Target, the bacterial UPF0102 protein JGI4_01803: MKENKGKLGEDIAVKFLVDKGYKILKRNYRYGHGEIDIIAMDRDVLVFVEVKMRFSDKFGAPEDSVTTAKRKQLKKIASAFLETHDVKFSECRFDFIGVMFKDRKFQINHIENAFQ

Starting nanobody, numbered sequentially along the chain: QVQLVESGGSLVQPGGSLRLSCAASGRTSSLIIMGWFRQAPGKEREFVAAISVISGSTNYADSAKGRFTLSRDNTKNTVYLQMNSLKPDDTAVYYCAAVGLRSDRSGVLSFDYWGQGTQVTVSS

Modelled complex:
């Protein structure tokens, strides 16, 4: 595959999260026909992260809202992760990271608690 | 301190192929992305393709998709741009560029390392 959907953006997002002090637990966790891009710890909070990347010469911002169907899918995948991994946490949340390539720069927008 | 050196630029006929190389030296362990830009006469420098040195994931500008392939040598700090089905519009100086690790929370990563460029000319 000469172009991997979302993986360049995911590498950028992982670097960004690690620089913020997050610990990466898993990437591209699959359940059924879906996946969660990044699973990480923000101190004692378990964080499930969706990543989108866009090249801005096409005028699209990557900060799309997550649809109701996508929310349900992600929650099922997160539940599967919790059933099969012994992870201690105080609470969970779902985050979004948008990565926009513009003017030779990768600009990162991290939205915590993007949905419940 | 990273130095990038391009090679492989040449004169070719329309429909031809070239392979460009970019060798990185110095503190290459700090690199996270390597890529190619190009600048045609009278135009601004534009993005062509990038590859993650972490995962090998690639991304291409629309003008490069389907014709150009970016790859990395696993054993060396070298990336290759295979350019096929070349058109006169591909005539440009091609620059290798790289993004390095930064201890910084700004949410912005930049291509801070640049090579000196290699000329590609596509003409009949």
């Amino acid at each position: 595959m000469k172009e991997n959907k979302g993986k360049l953006g995911e590498d950028i997002a992982v670097k960004f999260l690690v620089d913020k002090g997050y610990k990466i637990l898993k990437r591209n966790y699959r359940y059924g026909h879906g996946e969660i891009d990044i699973i990480a710890m923000d101190r004692d909070v378990l964080v499930f992260v969706e990543v989108k990347m866009r090249f801005s010469d096409k005028f699209g911002a990557p900060e799309d809202s997550v649809t109701t169907a996508k929310r349900k899918q992600l929650k099922k995948i997160a539940s599967a992760f919790l059933e099969t991994h012994d992870v201690k946490f105080s609470e969970c949340r779902f985050d979004f990271i948008g990565v926009m390539f513009k003017d030779r720069k990768f600009q990162i927008n991290h939205i915590e608690n993007a949905f419940q | 301190q990273v130095q990038l050196v391009e090679s492989g630029g040449s004169l070719v006929q329309p429909g031809g192929s070239l392979r460009l190389s970019c060798a990185a030296s110095g503190r290459t362990s700090s690199l996270i992305i390597m890529g190619w830009f190009r600048q045609a006469p009278g135009k601004e420098r534009e993005f062509v393709a990038a590859i993650s040195v972490i995962s090998g994931s690639t991304n291409y500008a629309d003008s490069a998709k389907g014709r150009f392939t970016l790859s990395r040598d696993n054993t060396k700090n070298t990336v290759y741009l295979q350019m096929n089905s070349l058109k006169p519009d591909d005539t440009a100086v091609y620059y290798c560029a790289a993004v390095g690790l930064r201890s910084d929370r700004s949410g912005v990563l930049s291509f801070d390392y640049w090579g000196q460029g290699t000329q590609v000319t596509v003409s009949s």

All structures and binding effects described here are predicted by computation, not measured in the laboratory.

## Variant 1

Mutating the nanobody's Ser52 to Gly and Leu109 to Trp puts it far behind the starting sequence in the prediction. No reliable complex emerges. In the parent, Ser52 in CDR2 hydrogen-bonds to target Asp11, while Leu109 in CDR3 rests on target Phe106 and pairs with its backbone. Losing the hydroxyl, adding a bulky ring, or both could be responsible.

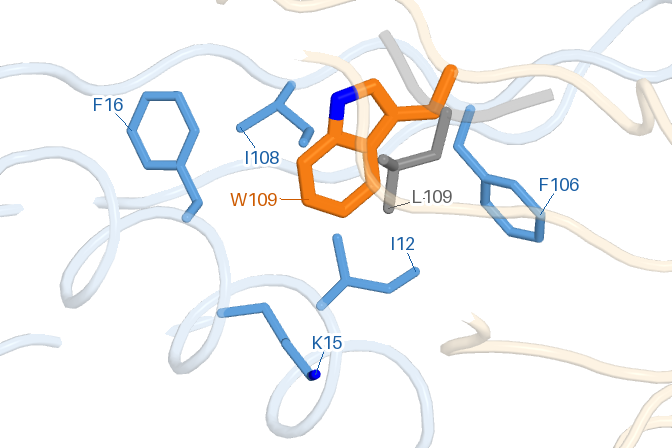
Leu109 to Trp near target Ile12, Phe16 and Phe106, with the old side chain gray, the new one orange and target residues blue. Dashes in these pictures mark polar contacts in a single prediction; a bond that most other predictions lack is treated as absent in the text.

## Variant 2

With Ser52 to Gly and Ser57 to Pro, the nanobody comes out behind in the prediction, again without a dependable pose. The parent's Ser57 lies against target Lys7 and Leu8. Proline may distort CDR2, and glycine at 52 cannot offer a side-chain hydrogen bond to target Asp11.

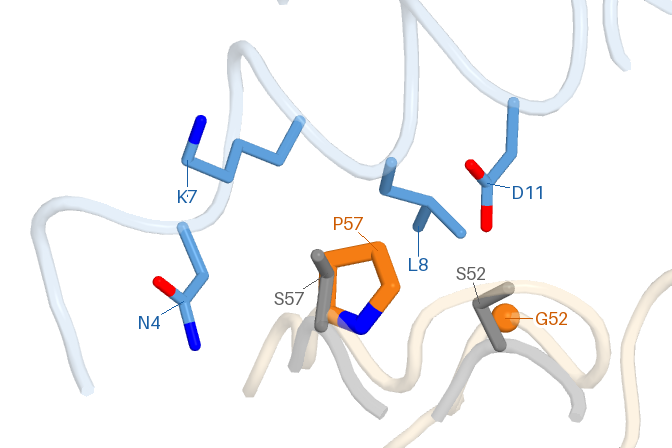
Ser57 to Pro and Ser52 to Gly beside target Lys7, Leu8 and Asp11.

## Variant 3

Leu101 to Asp and Ser110 to Pro, both in CDR3, come out ahead in the prediction. Asp101 keeps the leucine's contact with target Lys15 and adds a salt bridge to it. That plausibly outweighs the nearby like charge of target Asp19 and the loss of packing between binder Leu109 and target Phe106. Pro110, like the serine, only grazes target Arg104 and Lys105, but it may contribute by stiffening the loop. This variant becomes the parent sequence.

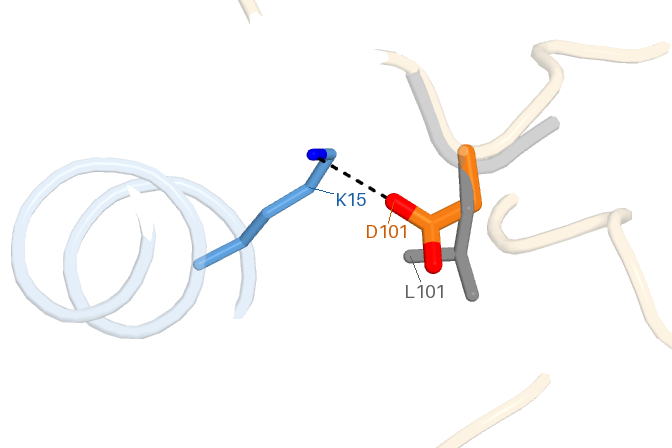
Leu101 to Asp beside target Lys15.

## Variant 4

The variant carrying Ser57 to Asp and Val108 to Leu falls far behind in the prediction, and its placement on the target is uncertain. In the parent, Ser57 touches target Lys7 and Val108 lies against target Lys105. Val108 sits between residues that pair with a target strand, so losing its strand-favoring, beta-branched shape may matter, though the aspartate could also be at fault.

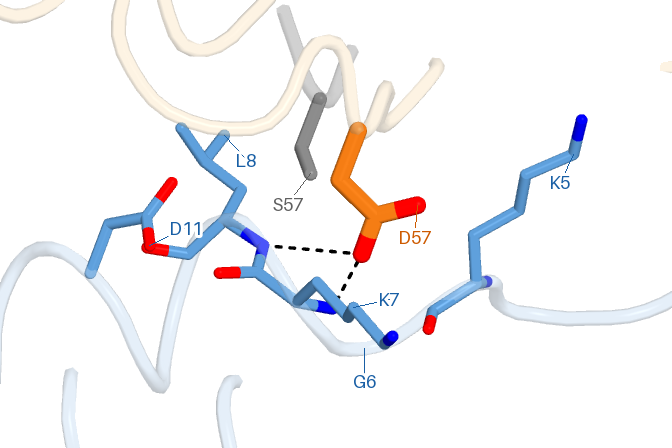
Ser57 to Asp near target Lys7, Leu8 and Asp11.

## Variant 5

Ser57 to Glu with Asp104 to Gly comes out about level in the prediction. Glu57 touches target Lys7 as the serine did, without forming a salt bridge. In CDR3, Gly104 makes a backbone hydrogen bond to target Asp19 where the aspartate had no stable contact, and binder Asp101 is no longer close to that acid. These apparent gains bring no net advantage, and the parent stays.

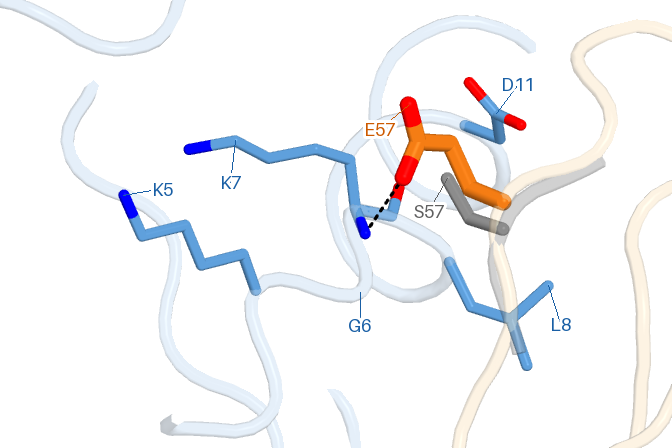
Ser57 to Glu near target Lys7, Leu8 and Asp11.

## Variant 6

Changing Leu109 to Ile and Phe111 to Arg leaves the nanobody far behind in the prediction, with no trustworthy pose. The parent's Leu109 touches target Ile108 and bonds to the backbone of target Phe106. Its Phe111 lies against target Phe101 and Phe106 and bonds to the backbone of target Arg104. Arginine probably suits this aromatic patch poorly, particularly beside another arginine, but the isoleucine's effect cannot be separated out.

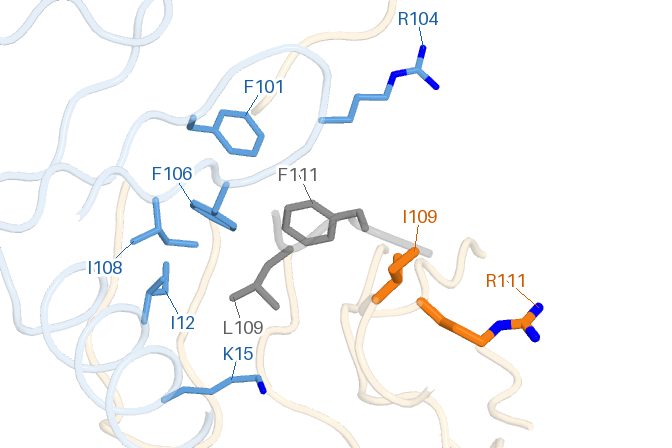
Leu109 to Ile and Phe111 to Arg, laid onto the parent's pose, near target Phe101, Arg104, Phe106 and Ile108.

## Variant 7

For Ala50 to Pro and Ile54 to Leu in CDR2, the prediction is essentially a tie. Pro50 settles against target Leu8 and Phe55, whereas alanine only brushed Leu8. Position 54 stays at the fringe of target Asp11. Elsewhere, binder Phe111 loses its backbone bond to target Arg104 and binder Trp114 loses contact with the same residue, perhaps cancelling the gain. Neither mutation is kept.

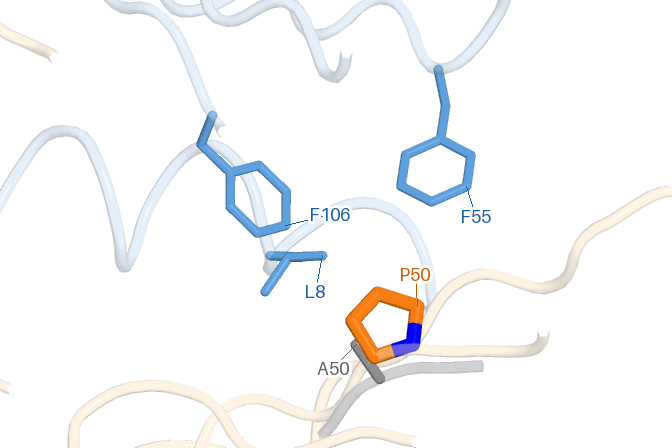
Ala50 to Pro near target Leu8, Phe55 and Phe106.

## Variant 8

Ile32 to Leu and Thr58 to Pro come out neither ahead nor behind in the prediction. In CDR1, leucine meets target Lys15 just as isoleucine did. Pro58 gives up only faint contact with target Lys5 and Gly6. Binder Arg105 gains a hydrogen bond to the backbone of target Asp19, with no evident benefit, and the parent is unchanged.

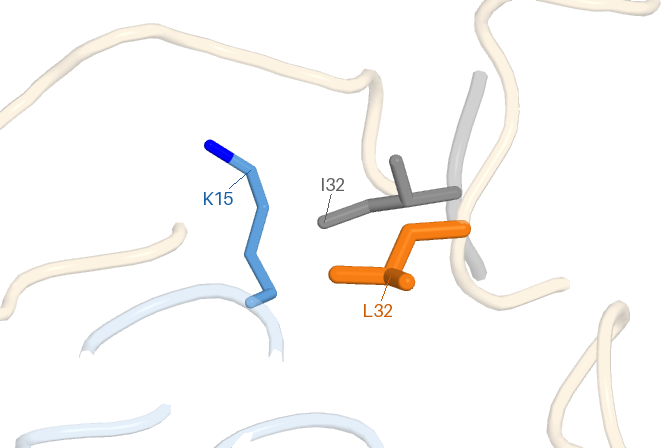
Ile32 to Leu beside target Lys15.

## Variant 9

Pairing Leu109 to Phe with Pro110 to Lys keeps the nanobody roughly even with its parent in the prediction. Phe109 retains the backbone bond to target Phe106 but trades contact with target Ile108 for the helix residues Ile12, Lys15 and Phe16. Lys110 now lies along target Lys105, and binder Ile54 closes on target Asp11.

Meanwhile, binder Asp101 loses both its salt bridge to target Lys15 and its proximity to target Asp19, and binder Phe37 leaves target Phe101. An aromatic ring can apparently fit at 109, but gains and losses seem to balance, and the parent stands.

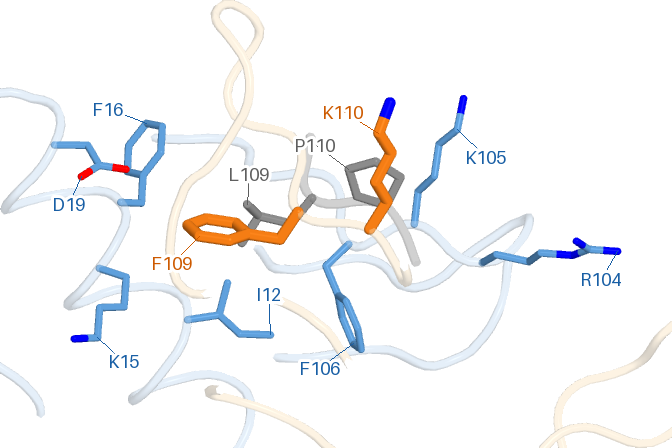
Leu109 to Phe and Pro110 to Lys near target Ile12, Lys15, Phe16, Lys105 and Phe106.

## Variant 10

Ser52 to Arg together with Ser57 to Glu comes out far behind in the prediction. No convincing complex forms. Glu57 was tolerated in variant 5, so suspicion falls on Arg52. Although its charge complements target Asp11, arginine is probably too long for a place where serine already reaches that carboxylate.

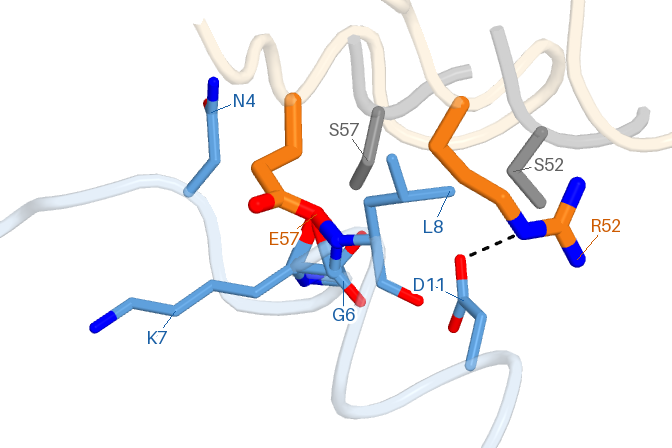
Ser57 to Glu and Ser52 to Arg near target Lys7, Leu8 and Asp11.

## Variant 11

The prediction places Ser57 to Ile with Val108 to Leu far behind the parent. With no reliable pose, the fate of their contacts with target Lys7 and Lys105 is unknown. Leu108 has now accompanied a large drop alongside both an acidic and a hydrophobic residue at 57, which makes it the likelier cause, although it is not tested alone.

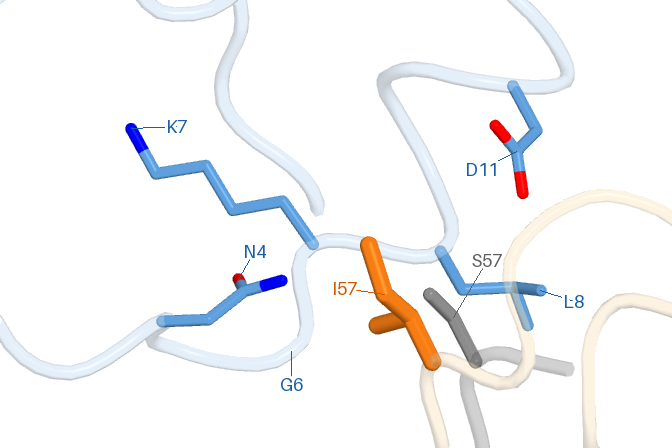
Ser57 to Ile near target Lys7, Leu8 and Asp11.

## Variant 12

Ser57 to Val and Thr58 to Leu come out behind in the prediction. Val57 still touches target Lys7, while Leu58 loses the threonine's marginal contact with target Lys5 and Gly6. Farther off, binder Leu109 parts from target Ile108, and binder Asp101 is no longer near target Asp19. The added hydrophobic bulk finds no new partner, though the contacts do not clearly explain the decline.

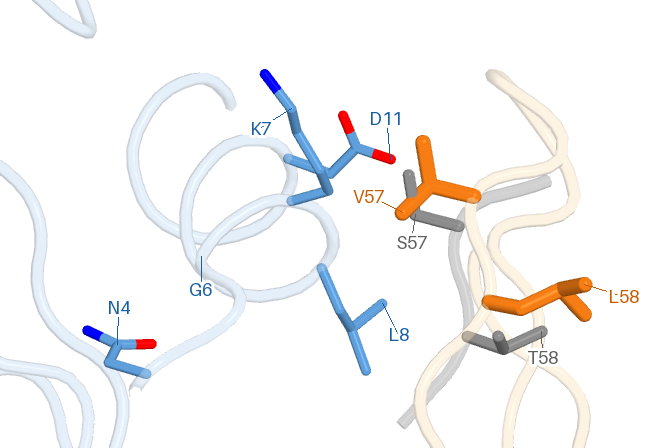
Ser57 to Val and Thr58 to Leu near target Gly6, Lys7 and Leu8.

## Variant 13

With Gly107 to Trp and Phe111 to Trp, the nanobody lands far behind in the prediction and has no well-defined position on the target. In the parent, Gly107 pairs with the backbone of target Ile108, and Phe111 fits against target Phe101 and Phe106. A tryptophan at either end of this CDR3 stretch could crowd the interface and pry the paired backbones apart.

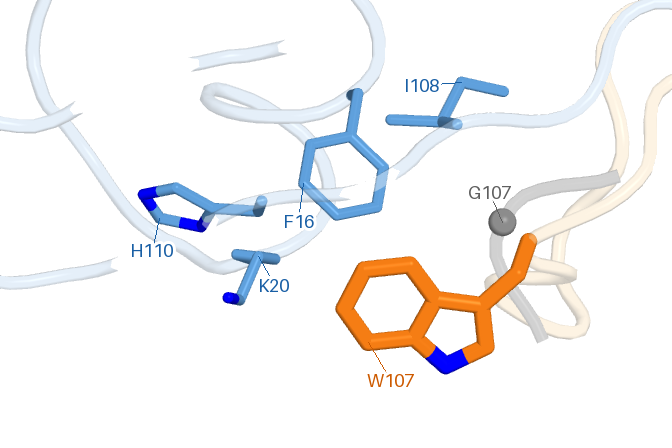
Gly107 to Trp near target Phe16, Lys20, Ile108 and His110.

## Variant 14

Mutating Ile32 to Asn and Phe111 to Leu sets the nanobody behind in the prediction. Asn32 loses touch with target Lys15. Leu111 still meets target Phe101 and Phe106, but the backbone bond to target Arg104 disappears.

Binder Ile33 and Arg45 also lose their packing against target Phe106 and Arg104, respectively, and the hydrogen bond to target Asp11 passes from binder Ser52 to Ser57. New contacts from binder Arg105 to target Asp19 and binder Leu109 to target Ile12 do not appear to compensate. Either mutation could be loosening the fit.

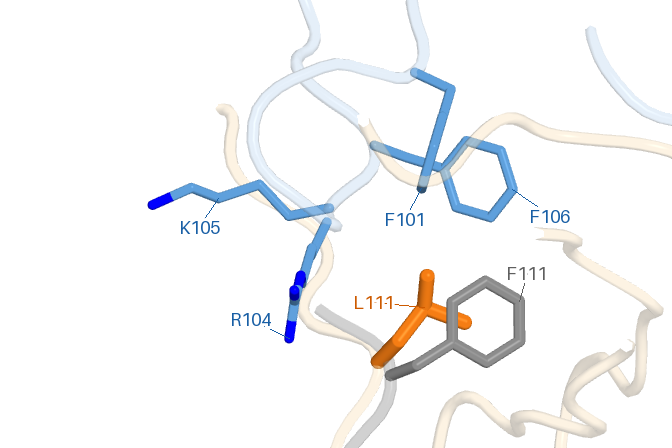
Phe111 to Leu near target Phe101, Arg104 and Phe106.

## Variant 15

Ser103 to Gly and Gly107 to Pro bring the nanobody out ahead in the prediction. Pro107 keeps the backbone hydrogen bond to target Ile108 and adds contact with that residue through its ring. Unlike tryptophan, proline is compact, and it may hold CDR3 in a shape suited to strand pairing. Gly103 gives up only a glancing contact with target Asp19 and could help the loop turn. Both mutations pass into the new parent sequence.

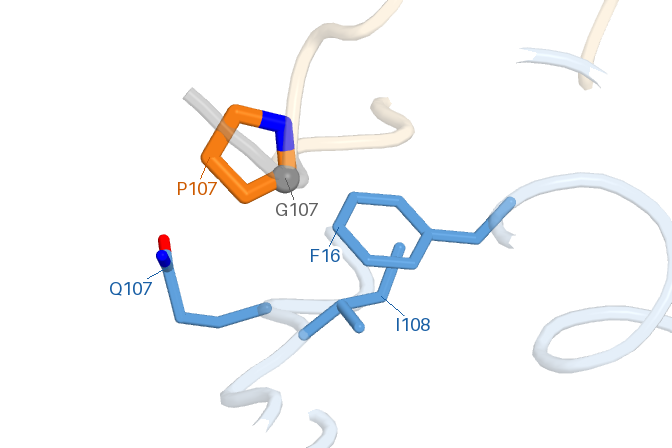
Gly107 to Pro near target Phe16, Gln107 and Ile108.

## Variant 16

Ile32 to Glu with Asp104 to Asn comes out far behind the new parent in the prediction. Glu32 touches target Lys15 but forms no salt bridge, and position 104 remains peripheral, near target Asp19. Binder Phe37 and Val99 lose contact with target Arg104 and Phe106, respectively. Binder Ser57 replaces Ser52 in bonding to target Asp11, and binder Asn59 gains contact with target Leu8. An acid at 32 may be unwelcome near target Asp11, but the contacts only partly account for so large a drop.

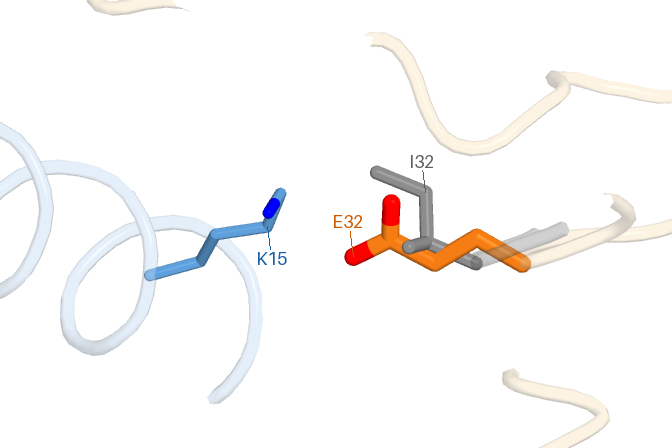
Ile32 to Glu beside target Lys15.

## Variant 17

In the prediction, Ser57 to Met and Val99 to Ala come out behind. Met57 keeps contact with target Lys7 and exchanges target Leu8 for Asn4. In CDR3, Ala99 no longer reaches target Phe106 as valine did. Binder Leu109 also loses target Ile108, although binder Phe111 gains packing against target Arg104. Thinner coverage of the target's hydrophobic surface is a plausible explanation.

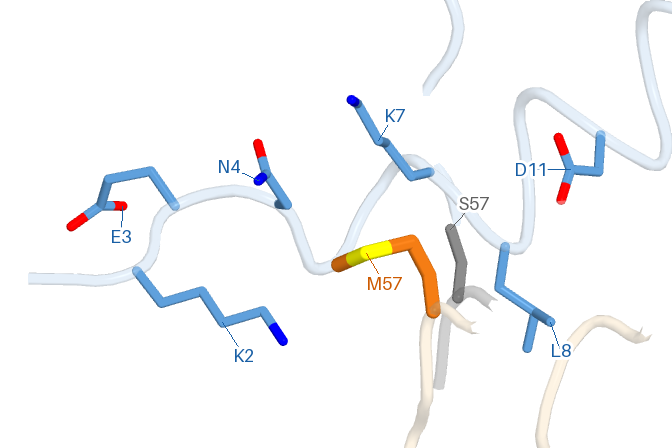
Ser57 to Met near target Asn4, Lys7 and Leu8.

## Variant 18

The combination of Ala50 to Lys and Val108 to Gly ends up far behind in the prediction, without a credible pose. Lysine would put a charge where the parent's alanine just reaches hydrophobic target Leu8. Glycine removes the side chain that lay against target Lys105 and may slacken the strand-pairing segment. Either could be enough.

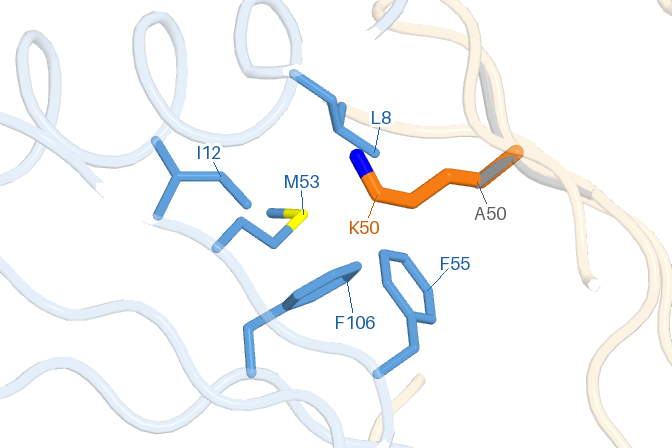
Ala50 to Lys, laid onto the parent's pose, near target Leu8, Met53, Phe55 and Phe106.

## Variant 19

Ile32 to Phe and Arg105 to Gly come out ahead in the prediction, and both are kept. Where isoleucine met only target Lys15, Phe32 spreads across Asp11, Ile12 and Lys15 on the target helix. Gly105 remains at the edge of target Phe16 and Asp19, much as the arginine was. The broader aromatic contact is the more visible explanation, and it fits the lack of gain with Leu, Asn or Glu at 32, though the glycine may contribute.

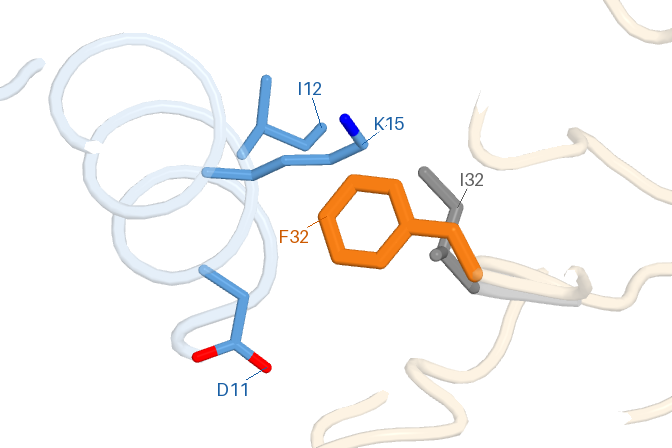
Ile32 to Phe beside target Asp11, Ile12 and Lys15.

## What the predictions favor

Variant 19 is the best design overall, far ahead of the start in the prediction and with a confidently modelled interface. It carries Ile32 to Phe, Leu101 to Asp, Ser103 to Gly, Arg105 to Gly, Gly107 to Pro and Ser110 to Pro.

Final sequence: QVQLVESGGSLVQPGGSLRLSCAASGRTSSLFIMGWFRQAPGKEREFVAAISVISGSTNYADSAKGRFTLSRDNTKNTVYLQMNSLKPDDTAVYYCAAVGDRGDGSPVLPFDYWGQGTQVTVSS

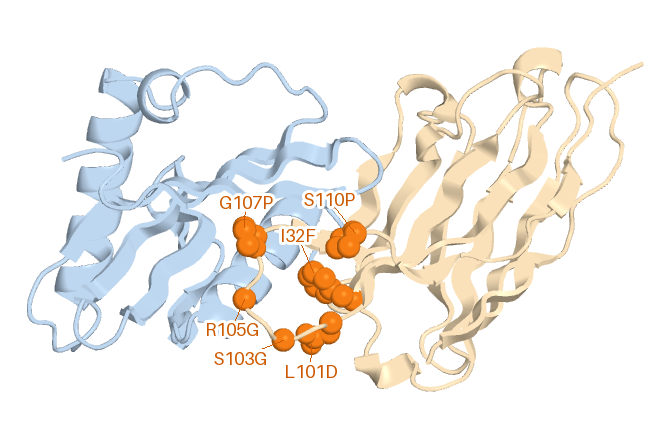
The whole final complex, with the target pale blue, the nanobody pale orange and side chains that differ from the start shown as orange spheres.

Because the mutations came in pairs, preferences at single positions are inferences. Along the target helix, the predictions favor an aromatic ring at binder position 32, an aspartate at 101 to meet target Lys15, and small hydroxyl side chains at 52 and 55 to hydrogen-bond with target Asp11. Binder Ile33 covers target Leu8 and Ile12.

Along the target strand, they favor a CDR3 that pairs backbone to backbone through positions 107, 109 and 111, with compact Pro107, beta-branched Val108, hydrophobic Leu109 and aromatic Phe111. Binder Val99 and the framework residues Phe37 and Phe47 help cover the target's Phe106, Phe101 and Phe55.

The predictions argue against replacing binder Ser52, Val108 or Phe111, shrinking Val99, placing tryptophan in the strand-pairing segment, or putting polar side chains at 32. No replacement for Ser57 brings a gain. Charge appears useful where it reaches an opposite charge, as binder Asp101 does, and is best kept away from hydrophobic contacts such as those at binder positions 50 and 111.